Reshaping a nanobody against a bacterial RNA methyltransferase

The surface this nanobody covers is a stretch of helix, where aromatic and acidic side chains sit together, and several neighbouring loops dotted with lysines. It belongs to ribosomal RNA small subunit methyltransferase G from Leptospira borgpetersenii serovar Hardjo-bovis. Every structure and every shift in binding described here is computed by a model, not measured.

The target sequence: MQDPEKFSIESIKERLKERFPKEMDEIIYFFDLELICKFTLFLKEKNEVGGFFSKRDSMEILDRHVLESIYHVYRITKKIGSWKGIQLGDAGTGPGIPGFFFRCLKAYPVVVLIDSQKRKLSHTESFVRSNRITDLKFQFIRTEESKLSLNYVVSRGFIPYPYSVEAVSNLIKIGGTYVPFLGKHDIDVKLEEKVLSYSGFRLESSEDLSSLEFLGMRHIKFLKKISSPRHGYPRTWKDISKESKSGNGKDRID

The starting nanobody: QVQLQESGGGLVQPGGSLRLSCAASGFTFSSHDMNWVRQAPEKGLEWVSAIFKENDNAYYKDSVKGRFTVSRDNAKNTLYLQMNSLKPEDAAQYYCAKPVFSDSRLTWYRGQGTQVTVSS

A model of the two together, with the target as the first chain:
Amino acid sequence: MQDPEKFSIESIKERLKERFPKEMDEIIYFFDLELICKFTLFLKEKNEVGGFFSKRDSMEILDRHVLESIYHVYRITKKIGSWKGIQLGDAGTGPGIPGFFFRCLKAYPVVVLIDSQKRKLSHTESFVRSNRITDLKFQFIRTEESKLSLNYVVSRGFIPYPYSVEAVSNLIKIGGTYVPFLGKHDIDVKLEEKVLSYSGFRLESSEDLSSLEFLGMRHIKFLKKISSPRHGYPRTWKDISKESKSGNGKDRID
Amino acid sequence: QVQLQESGGGLVQPGGSLRLSCAASGFTFSSHDMNWVRQAPEKGLEWVSAIFKENDNAYYKDSVKGRFTVSRDNAKNTLYLQMNSLKPEDAAQYYCAKPVFSDSRLTWYRGQGTQVTVSS
Repeated sequence: MQDPEKFSIESIKERLKERFPKEMDEIIYFFDLELICKFTLFLKEKNEVGGFFSKRDSMEILDRHVLESIYHVYRITKKIGSWKGIQLGDAGTGPGIPGFFFRCLKAYPVVVLIDSQKRKLSHTESFVRSNRITDLKFQFIRTEESKLSLNYVVSRGFIPYPYSVEAVSNLIKIGGTYVPFLGKHDIDVKLEEKVLSYSGFRLESSEDLSSLEFLGMRHIKFLKKISSPRHGYPRTWKDISKESKSGNGKDRID
Repeated sequence: QVQLQESGGGLVQPGGSLRLSCAASGFTFSSHDMNWVRQAPEKGLEWVSAIFKENDNAYYKDSVKGRFTVSRDNAKNTLYLQMNSLKPEDAAQYYCAKPVFSDSRLTWYRGQGTQVTVSS
């Protein structure tokens, strides 16, 4: 007999209690745990047969991909208050992380998962269709080539911050917000100010996610688009990538 | 002044049905998520069901899925809970509730409640 409780909603609840004991009740209220459980099982399955994650990450899928994403989504949701009428993009989503977890909210935005690499994301698209999940859209395109105009964009493990701001700038409506998922506070402030300026963004706030310290330092920034990018921006990914390596601006996800 | 008034509780046999109602006033009902929570004797509050303002999506505690249906009528400012196939473990005081989000803890603004008793 298969053990139906080997990995279940209760497994997720127990890990939430262990990692987020104070926030557990709000997190459980905000999220569709059944959908999170289904997606976690999907990630585990595809990793076993197709190597979605590195060997280290495969051992910690629940903490490093699921719980971390849930907590980021929870903190952003509390700050915003309501996703009503909002379209949110996940730039460089891979298999749908973290973007799928916005769709796992009970009161979810319309989510667009954006990645030019089809292998992982096409499996997620099949999963979404098989489970009849609505209000979740896919773009198999480079972020800088997308013609979407979105209220919110998030990213994790994408182009290094602050250059990620330039890369997503045309995806976001004036008045919209970019929320990159970041690690250590090691950003060159002069470089940050320069990139925000030519990309048309202003830093509104920065929040440490101290409950995630078991994974290392994590923080998020809320970057509001206040104007179109300056003429000649955004540059091509090739040019952005070249400068990001020479300038040593780095956004690292451990 | 926000008021939530529950009604429709009573005594039923196992397998029976009840329909609970909650009359809401003092706030824009259609702009709020609405919930049913319950409390059995000497137990804490237990979340049962929610219906969300954005999309009228309904969510249920696992033990009541398929038996309970939450709905709302925004024109009448009324929340409903249709309870079918009732079990002894469903016996509780049922409350219509709005969530109150604190820094870290979820709490409930609720009415006086209505008693559901399930016995042979």

Residues are numbered sequentially along each chain, not by an antibody scheme. At the start, the binder's N35, F52, P99, F101, L106 and W108 gather around Y29 on the target helix. Its second binding loop, CDR2, also reaches the target loops carrying S82, K84 and K106 to Y108. Each variant is built on the best design so far and compared with it.

1. What does S104P do in the binder's CDR3? It brings a large predicted loss, so serine stays. S104 rests against target K22, while the proline variant cannot be placed on the target with any confidence. Proline restricts the backbone and removes its amide hydrogen, which may be incompatible with the shape of this loop.

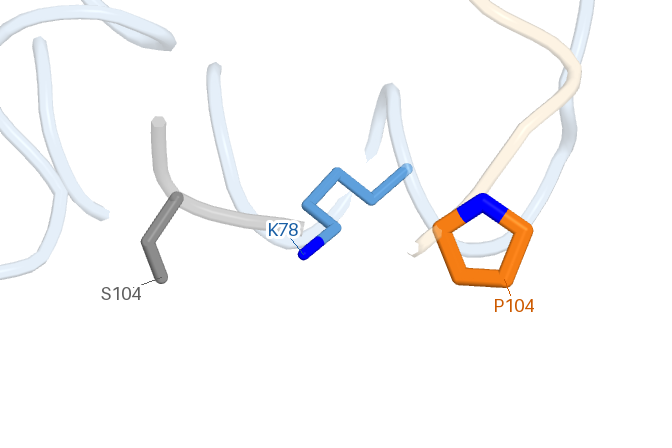
S104P with target K78, showing the old side chain in gray, the new one in orange and the target in blue. These views use one predicted model apiece and draw its polar contacts as dashes; some don't hold up in repeat predictions, and the text doesn't count them.

2. How does K53W in CDR2 fare? It ranks higher and is carried forward. The lysine has no steady partner, whereas tryptophan lies against target K84. A broad ring plausibly suits that lysine's hydrocarbon stem better than another positive charge does. Hydrogen bonds also appear from binder D33, N55 and S104 to target Y29, the K106 backbone and E26, respectively, although binder N35 no longer nestles against Y29.

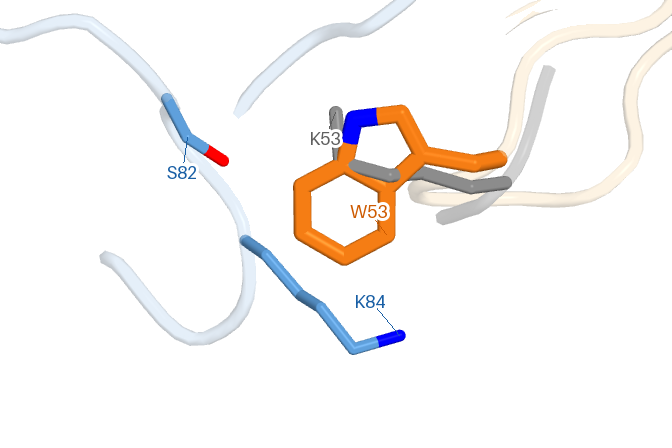
K53W beside target S82 and K84.

3. What follows from P99N in CDR3? Predicted binding is much weaker, and the change is dropped. P99 sits against target Y29, but with asparagine the model finds no reliable arrangement for the complex. Proline probably offers both a nonpolar face for the tyrosine and a stiff backbone, neither of which asparagine supplies.

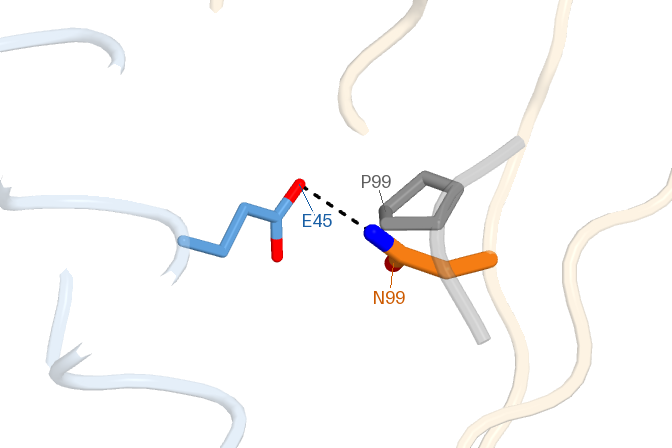
P99N with target E45, the old binder overlaid on the new pose.

4. What if F52V puts a smaller hydrophobic residue in CDR2? The variant ranks far lower, so F52 remains. The phenylalanine touches both Y29 and K106 of the target, linking the helix to a loop. With valine the binder's placement becomes uncertain, perhaps because the short side chain cannot span that gap.

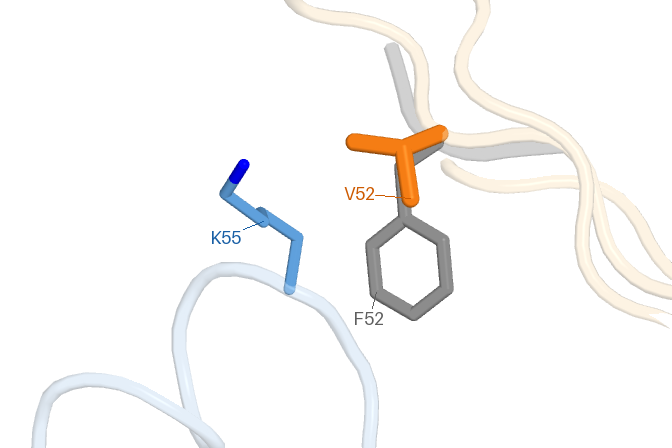
F52V with target K55, the old binder overlaid on the new pose.

5. How does the model respond to Y59Q, also in CDR2? The modelled interaction gets much weaker, and tyrosine is retained. Y59 leans on target D32 and K106 and hydrogen-bonds to the K106 backbone, while the variant has no convincing docked position. Glutamine can form hydrogen bonds too, so the ring's shape and reach may be what is missing.

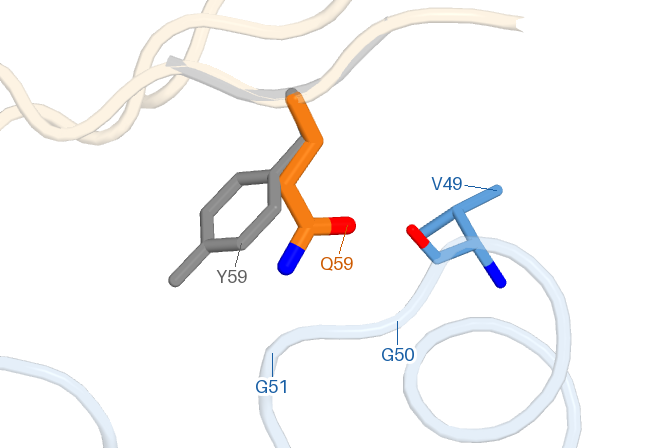
Y59Q with target V49, G50 and G51, the old binder overlaid on the new pose.

6. What happens with D33V in CDR1? By the model, this variant is far less likely to bind, and it is set aside. D33 forms a hydrogen bond with target Y29, which valine's side chain cannot do, and no dependable complex emerges. The cause could be the lost bond or a poor fit for a branched, nonpolar group.

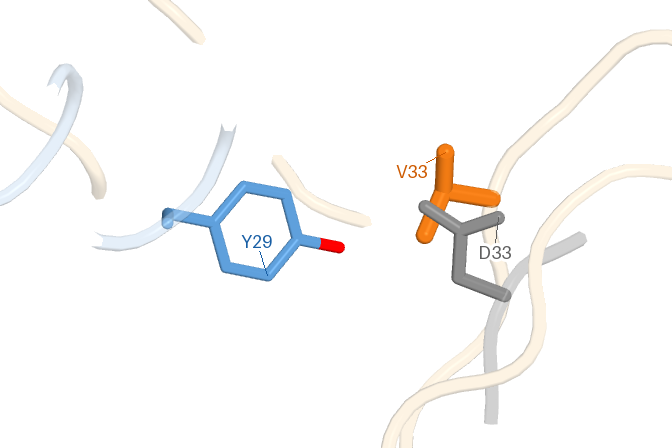
D33V beside target Y29.

7. And S31D, nearby in CDR1? This is a predicted gain, and it joins K53W in the best design so far. Neither serine nor aspartate holds a steady contact here, so direct contacts do not explain the result. Elsewhere, binder N35 settles against target Y29 and binder E54 against target S82, while binder S104 loses its hydrogen bond to target E26.

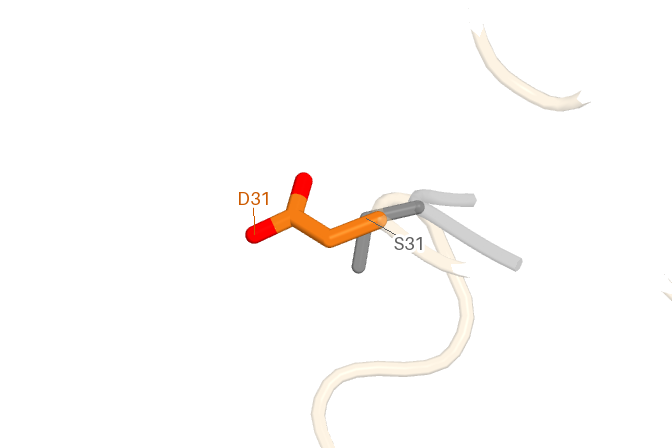
S31D, with no target residue close enough to draw.

8. Where does N55M in CDR2 land? It ranks lower and is not kept. N55 hydrogen-bonds to the backbone of target K106, whereas methionine finds no lasting partner. Binder E54 also loses its hydrogen bonds to target S82 and K84. New contacts from binder S30 and D31 to target K84, and from binder W53 to target A107, apparently do not compensate.

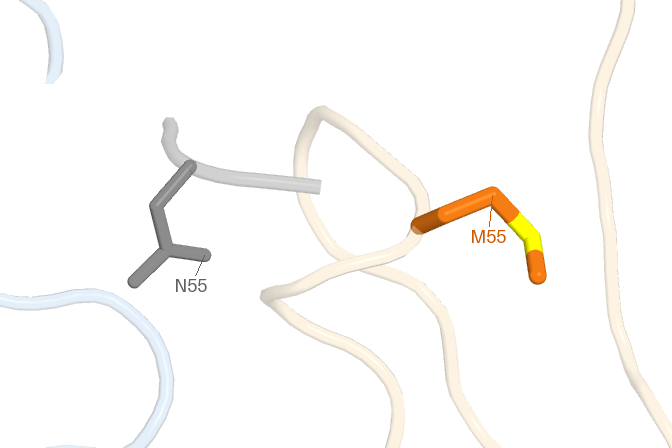
N55M, the old binder overlaid on the new pose, with no target residue in drawing range.

9. What about N55P at the same position? Predicted binding is again weaker, so asparagine stays. Proline also gives up the bond to target K106, and the surrounding contacts shift just as they do with methionine. Such a similar response to very different residues suggests that the cost lies in removing asparagine, whether for its hydrogen bond or its influence on the loop.

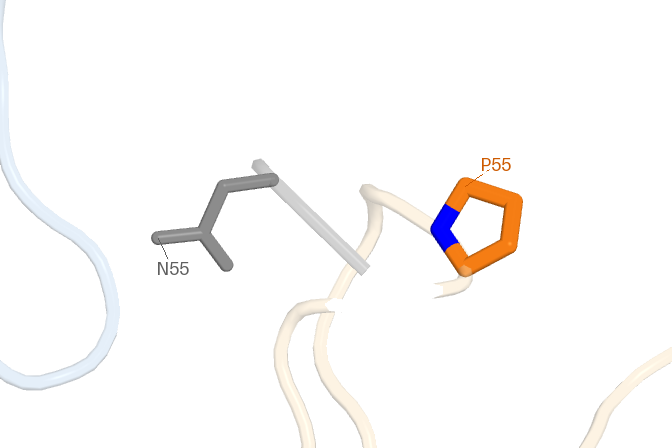
N55P, the old binder overlaid on the new pose, with no target residue near enough to show.

10. What comes of E54V in CDR2? The modelled interaction gets stronger, and the change is adopted. Glutamate touches target S82, K84 and A107, with hydrogen bonds to the first two, while valine lies against A107 and Y108. Binder D31 now forms a salt bridge with target K84, and binder W53 reaches target W83. Hydrogen bonds from binder D33, N55 and Y59 disappear, so the nonpolar fit and the new charge pair seem to outweigh them.

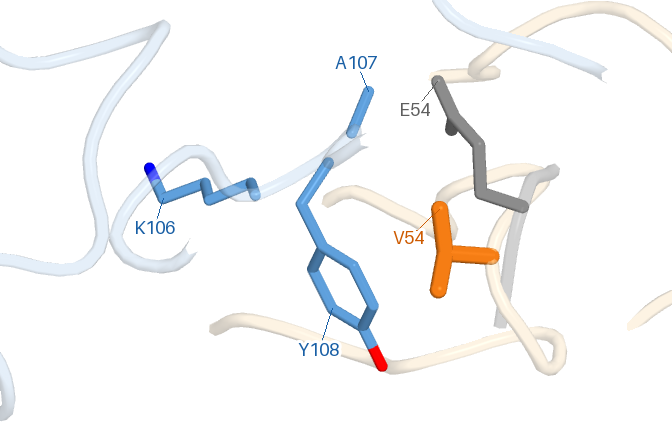
E54V with target K106, A107 and Y108, the old binder overlaid on the new pose.

11. What is the effect of S104F in CDR3? The ranking is about the same, and the best design so far keeps serine. S104 by now touches target K22 and E23, and phenylalanine keeps both while adding target Y74. Burying a ring among charged residues may cost as much as the extra contact returns.

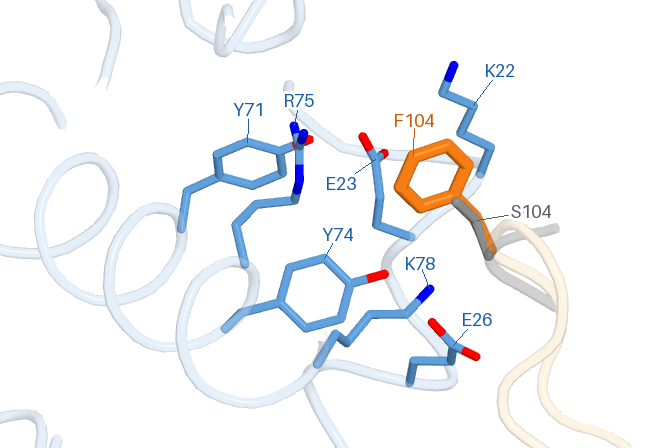
S104F among target residues including K22, E23, E26, Y74 and K78.

12. How does S30Q in CDR1 compare? Predicted binding is essentially unchanged, and the change is not taken up. S30 hydrogen-bonds to target K84 through its backbone, while glutamine only grazes that lysine. This bond appears to contribute little, possibly because binder D31 and W53 already engage the same residue.

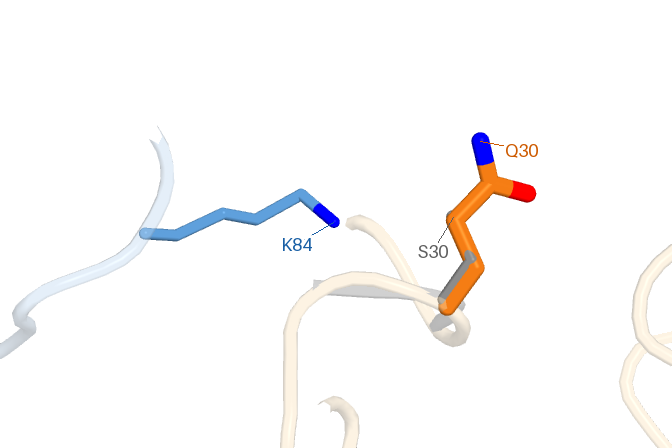
S30Q beside target K84.

13. What does W108R do at the end of the binder's CDR3? The predicted loss is large, so tryptophan stays. W108 presses against target Y29, but arginine makes no steady contact. Binder P99, F101 and S104 also pull away from target Y29, E26 and K22, respectively, although S104 gains hydrogen bonds to target E26 and K78. The tryptophan probably braces CDR3 as well as covering the tyrosine.

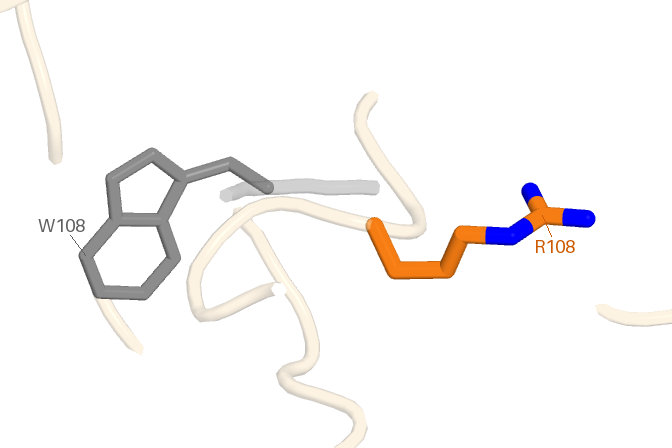
W108R, the old binder overlaid on the new pose, with no target residue close enough to draw.

14. What if S104G removes a CDR3 side chain altogether? The variant ranks about level, and serine is kept. In place of serine's contacts with target K22 and E23, glycine just brushes those residues and E26, Y74 and K78. The backbone of binder S102 gains hydrogen bonds to target E26 and K78, which may offset any loss.

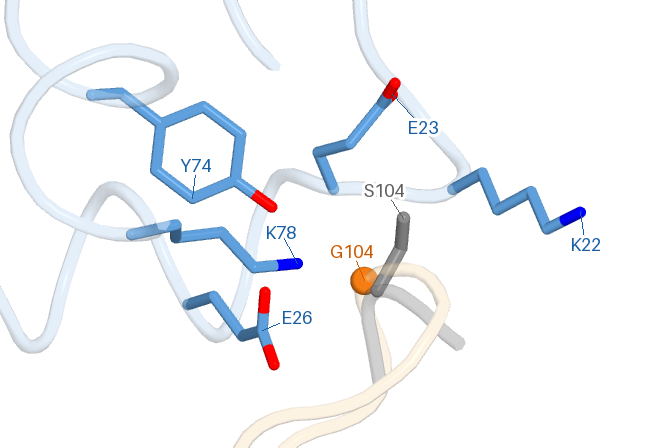
S104G with target K22, E23, E26, Y74 and K78.

15. And a longer polar residue there, with S104Q? There is no clear predicted gain or loss, so nothing is carried forward. Glutamine has no consistent hold on target K22, E23 or anything else, while the binder's S102 backbone bonds to target K78. With phenylalanine, glycine and glutamine all tolerated, the earlier proline result looks like a backbone problem, though it comes from the starting design.

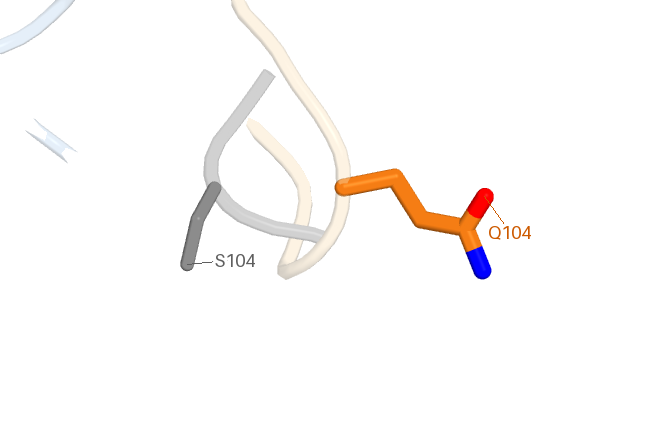
S104Q, the old binder overlaid on the new pose, with no target residue in drawing range.

16. How does N35L in CDR1 turn out? The model makes it much less likely to bind, and N35 remains. Asparagine both touches target Y29 and hydrogen-bonds to it, whereas the similarly sized leucine only touches it. Binder P99, F101 and S104 lose contact with target Y29, E26 and K22, respectively, though F101 picks up target G81. The enclosed tyrosine likely needs a polar partner for its hydroxyl.

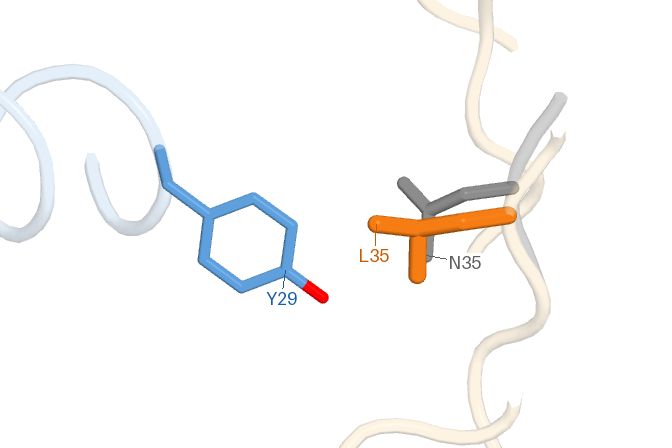
N35L beside target Y29.

17. What happens when W53H swaps one CDR2 ring for another? It ranks far lower, and tryptophan is retained. W53 spreads over target W83, K84 and A107, while histidine keeps only K84 and adds a hydrogen bond to target S82. Binder V54 shifts from target Y108 to K84, and binder D31 sits less snugly against that lysine. A salt bridge appears between binder K65 and target E34, but the new polar contacts seem a poor substitute for the larger ring.

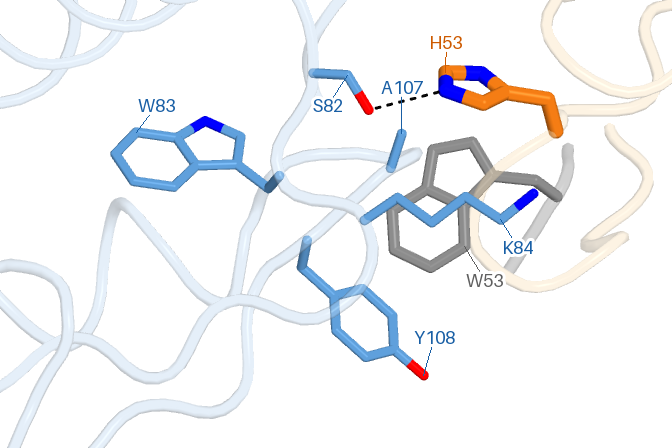
W53H with target S82, W83, K84, A107 and Y108.

The best design overall is variant 10, which carries S31D, K53W and E54V. It ranks far higher than the starting nanobody, and its interface is predicted with confidence.

Its sequence: QVQLQESGGGLVQPGGSLRLSCAASGFTFSDHDMNWVRQAPEKGLEWVSAIFWVNDNAYYKDSVKGRFTVSRDNAKNTLYLQMNSLKPEDAAQYYCAKPVFSDSRLTWYRGQGTQVTVSS

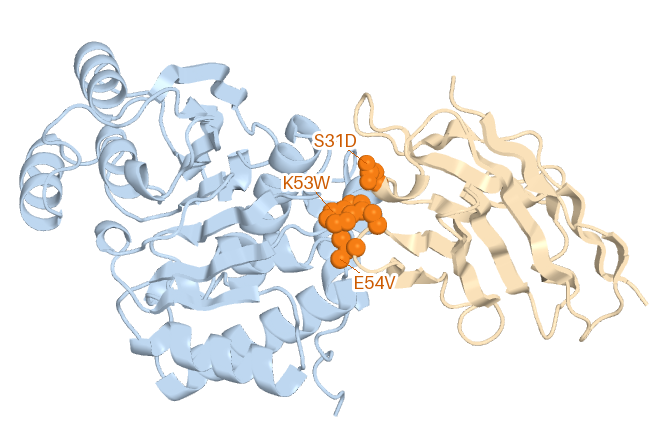
The whole final complex, with the target in pale blue, the binder in pale orange and the side chains that differ from the start as orange spheres.

What the predictions favor first is a close enclosure for target Y29. The binder builds it from aromatic rings at F52, F101 and W108, nonpolar surfaces at P99 and L106, and a small hydrogen-bonding side chain at N35. The roles of F101 and L106 rest on contacts alone, since neither is varied.

On the neighbouring loops, the model prefers a large ring at binder position 53 against target W83, K84 and A107, and a compact hydrophobic residue at 54 against target A107 and Y108. It also favors aspartate at binder position 31 to pair with target K84, and tyrosine at 59 alongside target K106.

The changes tried at binder positions 30 and 104 offer no predicted gain. The predictions argue against proline at 104, against replacing the proline at 99, and against nonpolar substitutes for the binder's D33, N35 or N55. They also favor keeping the binder's large rings, since every tested replacement of F52, W53, Y59 or W108 brings a large predicted loss.